Mutations in a nanobody designed against a Lysobacter recombinase family protein

Target, a recombinase family protein from Lysobacter: MTTPRTVATYIRTSIHSSEAVTQQIHLTNRFLRTQMGVTSSTIYCDDGYSGVSLERPSLQSLLSDVKAGRVDTIVVSAYDRLSRIHTHLLSLQMHFEQAGVALLTVTPLPHDYLENLHRAEPLAGLFDDQLPQGS

Starting binder, a 120-residue nanobody: QVQLQESGGGLVQAGGSLRLSCAASGSNISNYYMGWYRQAPGKEREFVAGILSNGREGYADSVKGRFTISRDNDTVYLQMNSLKPEDTAVYYCAAQGLIFGSLSEESLYWGQGTQVTVSS

Predicted complex (target, then binder):
Amino acid sequence: MTTPRTVATYIRTSIHSSEAVTQQIHLTNRFLRTQMGVTSSTIYCDDGYSGVSLERPSLQSLLSDVKAGRVDTIVVSAYDRLSRIHTHLLSLQMHFEQAGVALLTVTPLPHDYLENLHRAEPLAGLFDDQLPQGS
Amino acid sequence: QVQLQESGGGLVQAGGSLRLSCAASGSNISNYYMGWYRQAPGKEREFVAGILSNGREGYADSVKGRFTISRDNDTVYLQMNSLKPEDTAVYYCAAQGLIFGSLSEESLYWGQGTQVTVSS
Repeated sequence: MTTPRTVATYIRTSIHSSEAVTQQIHLTNRFLRTQMGVTSSTIYCDDGYSGVSLERPSLQSLLSDVKAGRVDTIVVSAYDRLSRIHTHLLSLQMHFEQAGVALLTVTPLPHDYLENLHRAEPLAGLFDDQLPQGS
Repeated sequence: QVQLQESGGGLVQAGGSLRLSCAASGSNISNYYMGWYRQAPGKEREFVAGILSNGREGYADSVKGRFTISRDNDTVYLQMNSLKPEDTAVYYCAAQGLIFGSLSEESLYWGQGTQVTVSS
């Protein structure tokens, strides 16, 4: 028997804005309903937090829930909601894959995104200082 | 590069069943989202069913309880039971395997489609 799994929606705004939060909720709910047949998700929201640091309370709660096996799918409106740093995004993606968690975005990825990600020459290890490491 | 080939479409009476198959080829497709979409003449293409790399299945409300998606390595299946004339459409297999996947039509690889016709 499989344990029930939760879809998580992660929301972030750089400046406090109830309108921007509501827009992200609307976009992600519509995406989940129309593309995955999902009618509910657990909301993790960091309203007014910078995308250049992983020290965001709801992001950290999400990462803890991922580690605990409570989440199997994460949806964001765009990948820069998780981070504005490409190497951080890559490390988060690999962390989620290792945990069996799918990461989806509403905004289409550019056709050559993976090629550009490789050329950005990410510095390894930056995410490790900011991610839960099993403590 | 992913290539998709659908099969299993055809003509069936209402209440009948069909099983669609989609064979996928390409490197590292084990991490791909795979899905079925359909388009009736004059209508927009619509989501039918999808399966994520982690095994999570999703269904459009109009097919829940009647259709079942499944995956065996490089092949995805759509078991279609209790078919209705409203299910008549061209069915497309779709796939996406990107780091931060988006399920928009611009980001999906598409098969050529297989016709399903359900008669009264």

The site combined a largely hydrophobic target strand (A102 to T105) with nearby helices and loops. Initially, binder G101 in CDR3 paired backbones with that strand, flanked by nonpolar side chains, while CDR2 made polar contacts around target D72. All structures and binding effects were computed, not measured. Numbering is sequential along each chain, and every mutation was in the binder. Each step started from the best design so far, called the baseline.

The first step combined G55->L and S102->A. G55 had no stable contact, while S102 lay against target P108. Much weaker binding was computed, and no reliable pose emerged. The CDR2 turn may have needed glycine's flexibility, or the serine hydroxyl may have mattered.

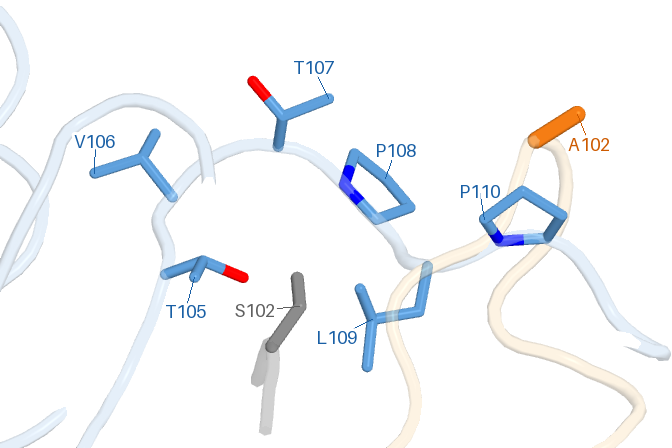
S102->A near target T107, P108 and L109, with the old side chain gray, the new one orange and target residues blue. In every panel, a dashed line is a polar contact in that particular model; the text goes by what most predictions agree on, which may be fewer bonds.

Next came Y33->D and L52->E. Y33 grazed target Q35 and M36, and L52 rested on target M36 and L104. The pair presumably made the binder far inferior to the baseline. Its placement was uncertain, perhaps because carboxylates are costly to bury against methionine and leucine.

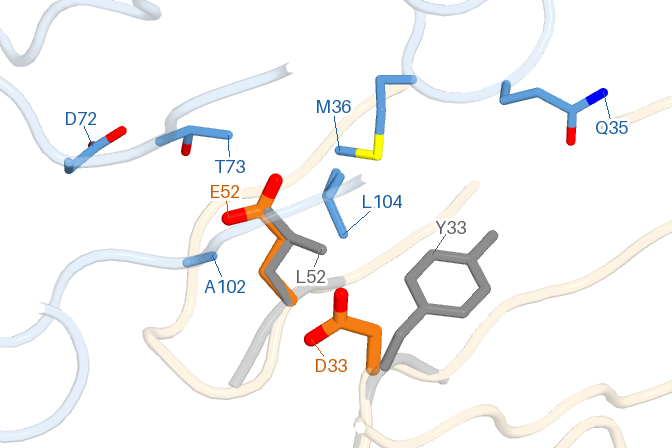
L52->E and Y33->D on the earlier pose, with target Q35, M36, D72 and L104.

Step 3 introduced G55->W, R56->H and S104->I. G55 lacked a steady partner and S104 skimmed target P108, whereas R56 formed a salt bridge with target D72 and contacted target R5, V7 and T73. The predicted hold on the target loosened sharply, leaving no dependable pose. Histidine, shorter and mostly neutral, probably could not replace arginine's network.

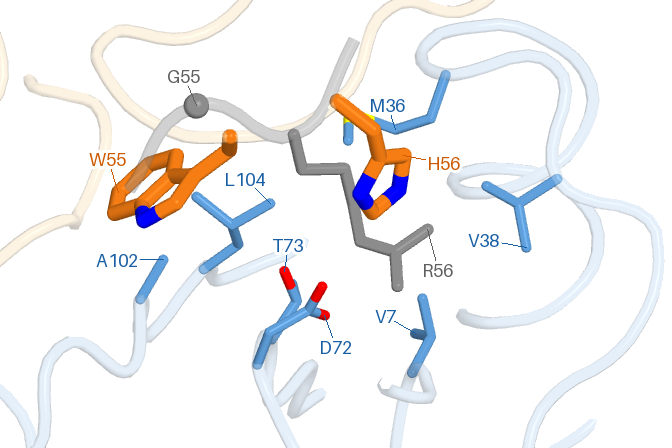
R56->H and G55->W with target V7, D72 and T73.

Step 4 paired Y33->V with L103->V. Binder L103 sat against target F31, Q35 and M36, and Y33 brushed the latter two. Relative to the baseline, modelled binding deteriorated greatly. The complex was poorly defined, and valine may have been too short at either position to cover this helix.

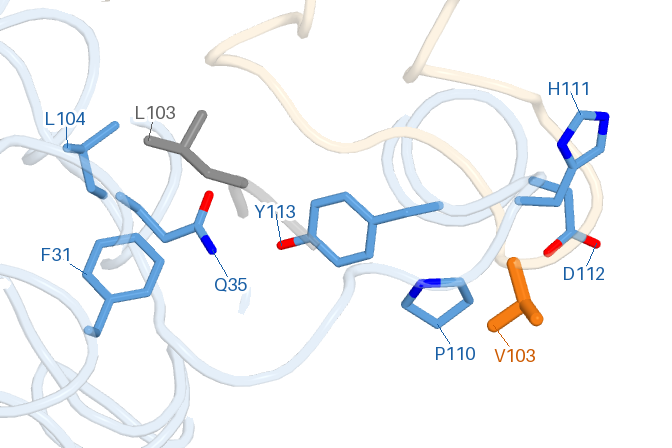
L103->V on the earlier pose, with target F31, Q35 and L104.

Step 5 evaluated N31->R and I99->F. N31 had only just reached target E97, and I99 lay against target Q93 and L114. This binder was predicted to bind far more strongly and became the baseline. R31 formed a salt bridge with target E97, and F99 leaned on the same residue, although binder L52 and L103 lost some packing. Charge pairing and a broader nonpolar face could each explain the gain.

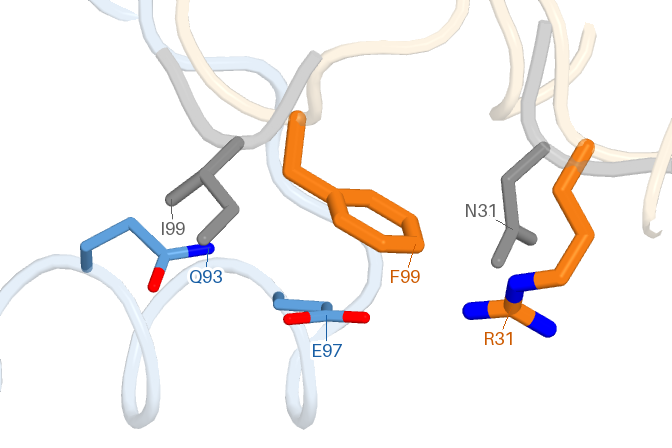
I99->F and N31->R on the new pose, with target Q93 and E97.

In step 6, N54->I accompanied G58->D. N54 hydrogen-bonded to the backbone of target D72 and G100, and G58 grazed target M36. Computed binding was much weaker, without a credible pose. Isoleucine cannot make those side-chain bonds, and aspartate may also have been unwelcome beside methionine.

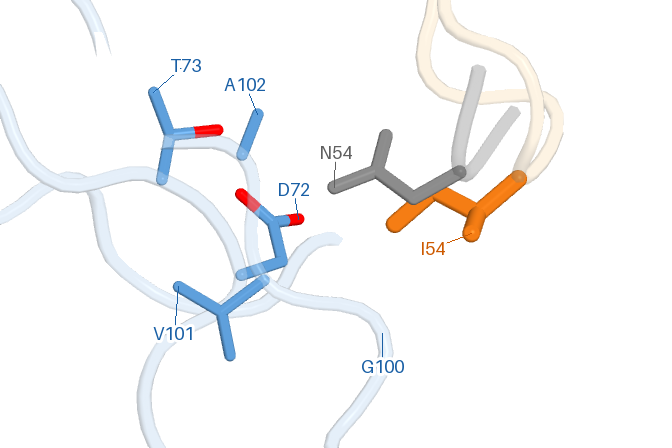
N54->I on the earlier pose, with target D72 and G100.

Step 7 made R56->Q and S104->I, replacing the salt-bridge partner of target D72 and a serine resting on target P108. The result was expected to be a far poorer binder than the baseline, and it could not be placed reliably. Loss of the positive charge would explain both this and step 3, but both also carried S104->I.

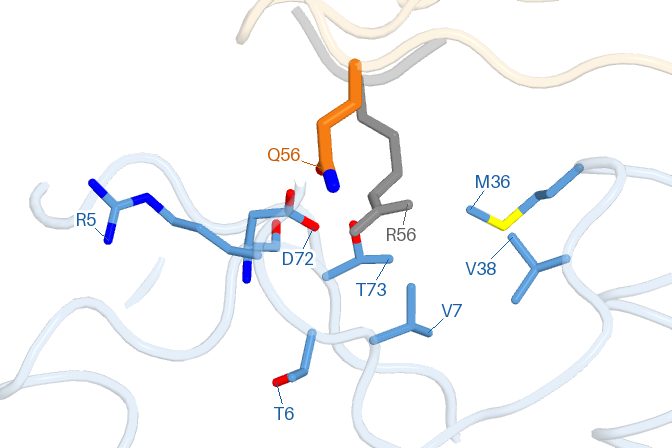
R56->Q on the earlier pose, with target R5, D72 and T73.

Step 8 combined G97->P, S104->N and L108->F in CDR3. Of the old residues, only S104 had a steady contact, with target P108. The modelled hold tightened, and all three mutations were carried forward. N104 kept that contact, while P97 and F108 found no steady partner. Binder L103 regained target M36, but F99 lost target E97 and G101 lost its bond to target L103. The contacts did not clearly explain the gain; proline may have stiffened the loop favorably.

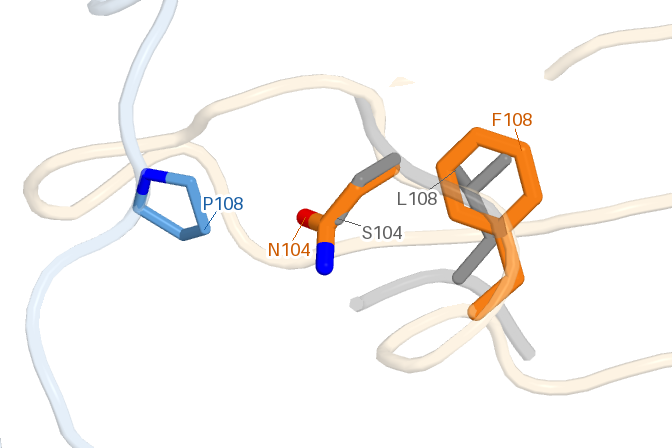
S104->N and L108->F with target P108.

L98->R and G101->R followed. L98 lightly touched target Q93, L103 and L104, while the G101 backbone bonded to target Y79 and T105. Predicted binding deteriorated severely, and no pose was trustworthy. A long, charged side chain at position 101 probably obstructed the close approach of the backbones, though R98 may have contributed.

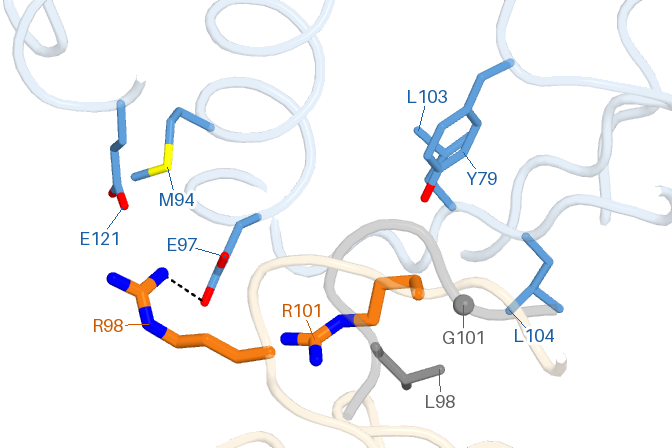
G101->R and L98->R with target Y79, L103 and L104.

Step 10 tested F99->L and F100->R. F99 lay on target Q93 and L117, and F100 nestled among target Y79, L89, Q93, L103 and L109. This variant was predicted to bind far more weakly than the baseline. The pose shifted, L99 merely brushed target Q93 and L114, and R100 made only a backbone bond to target L109. The leucine-rich pocket was probably a poor home for a charge.

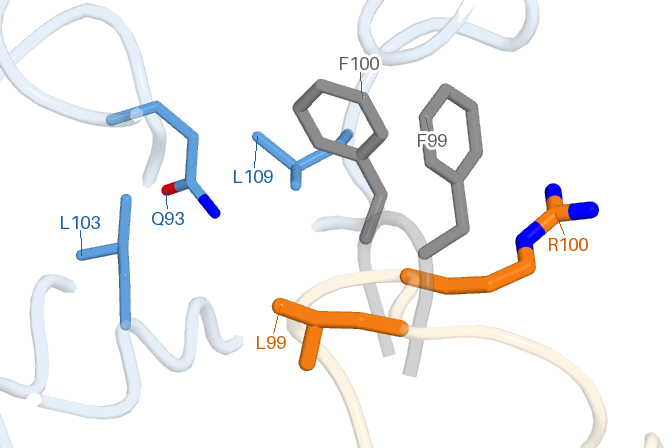
F100->R and F99->L on the new pose, with target Q93, L103 and L109.

In step 11, Y59->F altered a residue grazing target M36 and G37, and F100->V altered the occupant of that pocket. The calculation gave much weaker binding. F59 behaved like the tyrosine, and V100 still reached target Y79, L89, Q93 and L109, adding target L90 but losing target L103. Hydrophobicity alone seemed insufficient, as valine fills less space than an aromatic ring.

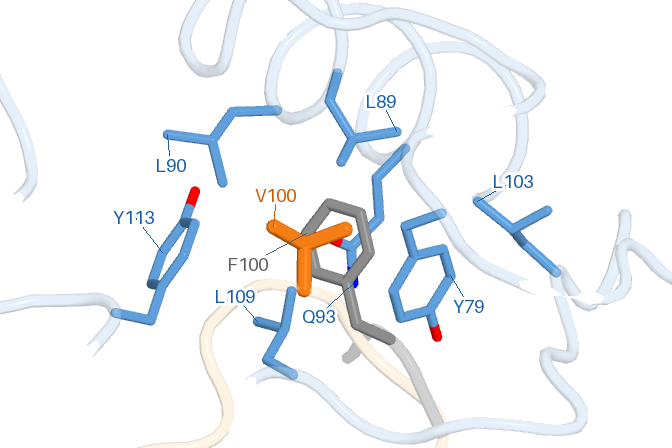
F100->V with target Y79, L89, Q93, L103 and L109.

Step 12 joined Y59->F, again beside target M36 and G37, with N54->H, at the residue bonded to target D72 and G100. These presumably left the binder inferior to the baseline. H54 engaged target D72 but not target G100, and binder R56 lost its bond to target T73, suggesting that the ring disturbed this polar cluster. The milder loss also pointed to F100->V as the main liability in step 11.

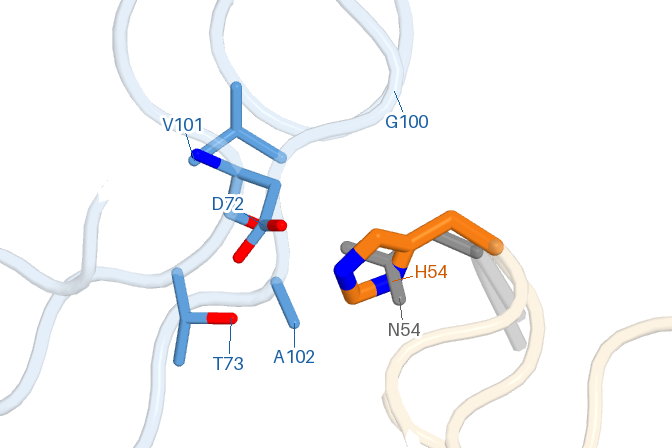
N54->H with target D72, T73 and G100.

Step 13 introduced L52->T and F99->D. L52 skimmed target M36, T73 and A102, and F99 rested on target Q93 and L117. The predicted grip loosened greatly. In a shifted pose, T52 made only glancing contacts, D99 had no steady partner, and binder G101 lost its pairing with target T105. Aspartate may have been repelled by target E97, besides offering little nonpolar surface.

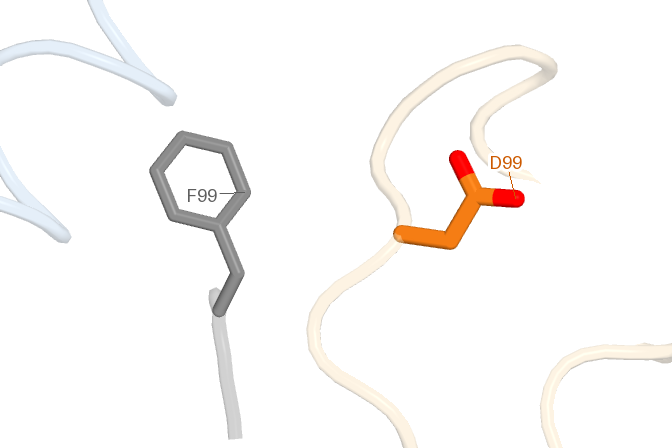
F99->D on the new pose, with no target residue near enough to draw.

Step 14 comprised N54->E, F99->P and S102->D. N54 bonded to target D72 and G100, F99 met target Q93 and L117, and S102 met target T105 and P108. Modelled binding fell far below the baseline, with no well-defined complex. Repulsion from target D72, a distorted CDR3 and a buried aspartate were all plausible causes.

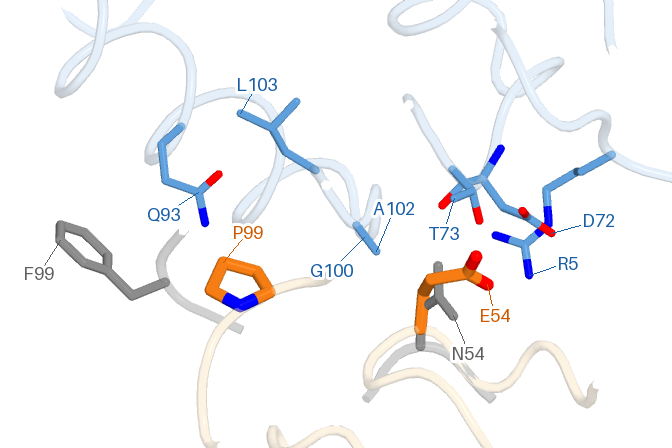
F99->P and N54->E on the earlier pose, with target D72, Q93 and G100.

Step 15 evaluated F99->I and N104->E. F99 contacted target Q93 and L117, and N104 contacted target P108. The variant was expected to bind much more weakly. E104 stayed on target P108, whereas I99 only grazed target Q93, L109 and L114. This suggested that the aromatic ring mattered, although a cost from the new charge could not be excluded.

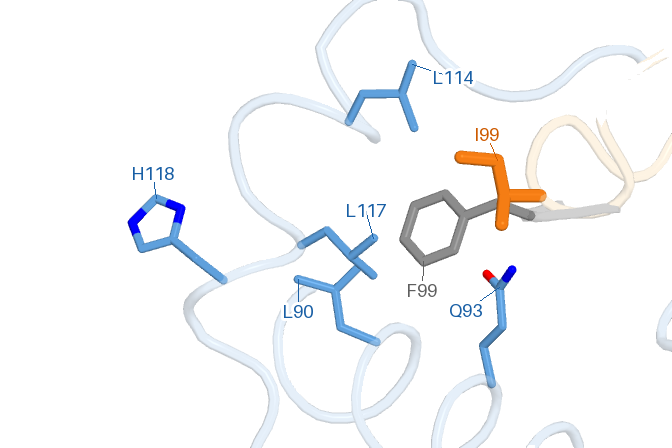
F99->I with target Q93, L114 and L117.

Step 16 combined R31->N, F99->I and G101->Y. R31 paired with target E97, F99 lay on target Q93 and L117, and G101 bonded to target Y79 and T105. Far weaker binding was computed, and the pose was unresolved. Reversing step 5 probably hurt, and tyrosine may have crowded the target strand.

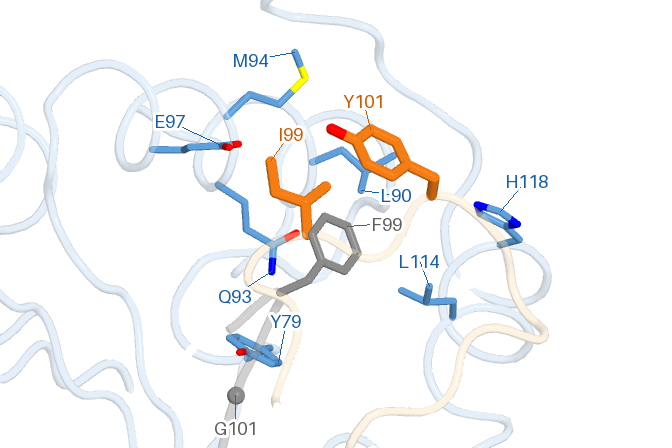
F99->I and G101->Y with target Y79, Q93 and E97.

In step 17, R31->K changed the partner of target E97, and L98->R changed a residue skimming target Q93, L103 and L104. The pair presumably made the binder much inferior to the baseline. K31 held no steady contact, and R98 scarcely reached target L114. Positive charge alone seemed insufficient at position 31, but L98->R, shared with step 9, could also have been responsible.

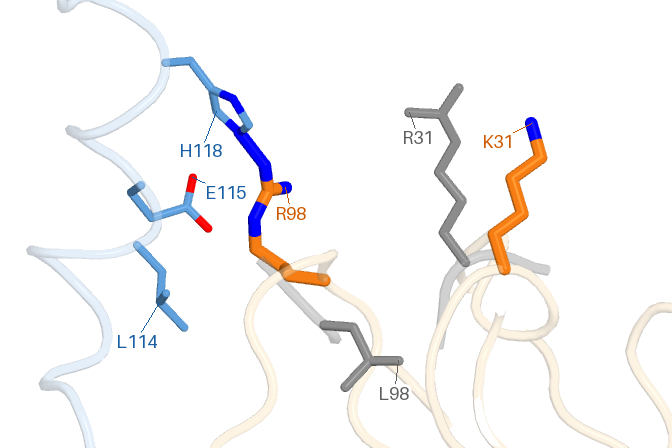
L98->R and R31->K on the new pose, with target L114, E115 and H118.

Step 18 paired G58->N with Q96->I. G58 grazed target M36, and Q96 had no stable contact. The predicted hold tightened, and both mutations were kept. N58 hydrogen-bonded to the backbone of target M36 and lay against target G37, while I96 brushed target L104. The pose shifted, bringing binder Y33 and Y37 into hydrogen bonds with target M36 and Q35, respectively, as N54 gave up its bonds to the target backbone. A neutral amide plausibly suited this helix end, though neither mutation was tested alone.

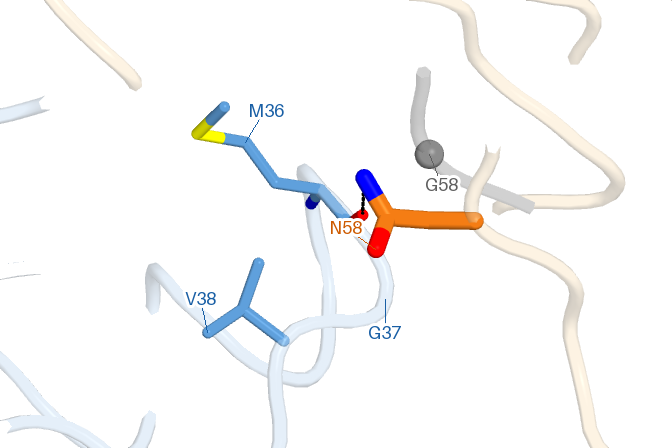
G58->N with target M36, G37 and V38.

The best design carried N31->R, G58->N, Q96->I, G97->P, I99->F, S104->N and L108->F. Its interface was modelled with confidence, and it was predicted to bind far better than the starting nanobody.

Final sequence: QVQLQESGGGLVQAGGSLRLSCAASGSNISRYYMGWYRQAPGKEREFVAGILSNGRENYADSVKGRFTISRDNDTVYLQMNSLKPEDTAVYYCAAIPLFFGSLNEESFYWGQGTQVTVSS

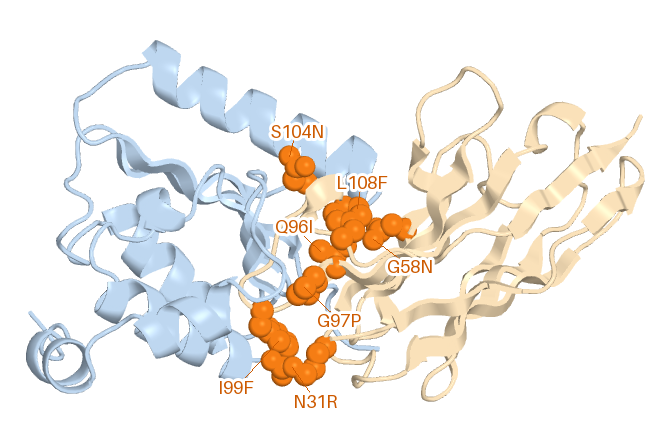
The final complex, with the target pale blue, the binder pale orange and side chains that differ from the start as orange spheres.

Overall, the predictions favored a CDR3 that paired its backbone with target L103 and T105 and covered the surrounding nonpolar surface. In the binder, this meant glycine at 101, a large aromatic at 100 for the pocket around target Y79 and L89, phenylalanine at 99, and leucine at 103 against target F31, L32 and M36. Around that core, they favored arginines at 31 and 56, facing target E97 and D72, and neutral hydrogen-bonding residues: asparagine at 54, 58 and 104, serine at 102, and tyrosine at 33 and 37.

The predictions disfavored charges at binder positions 52 and 98 to 102, smaller side chains at 33, 99, 100 and 103, bulk in place of G55 or G101, and replacement of either arginine. Because every step changed several residues, these preferences for individual positions remain inferences.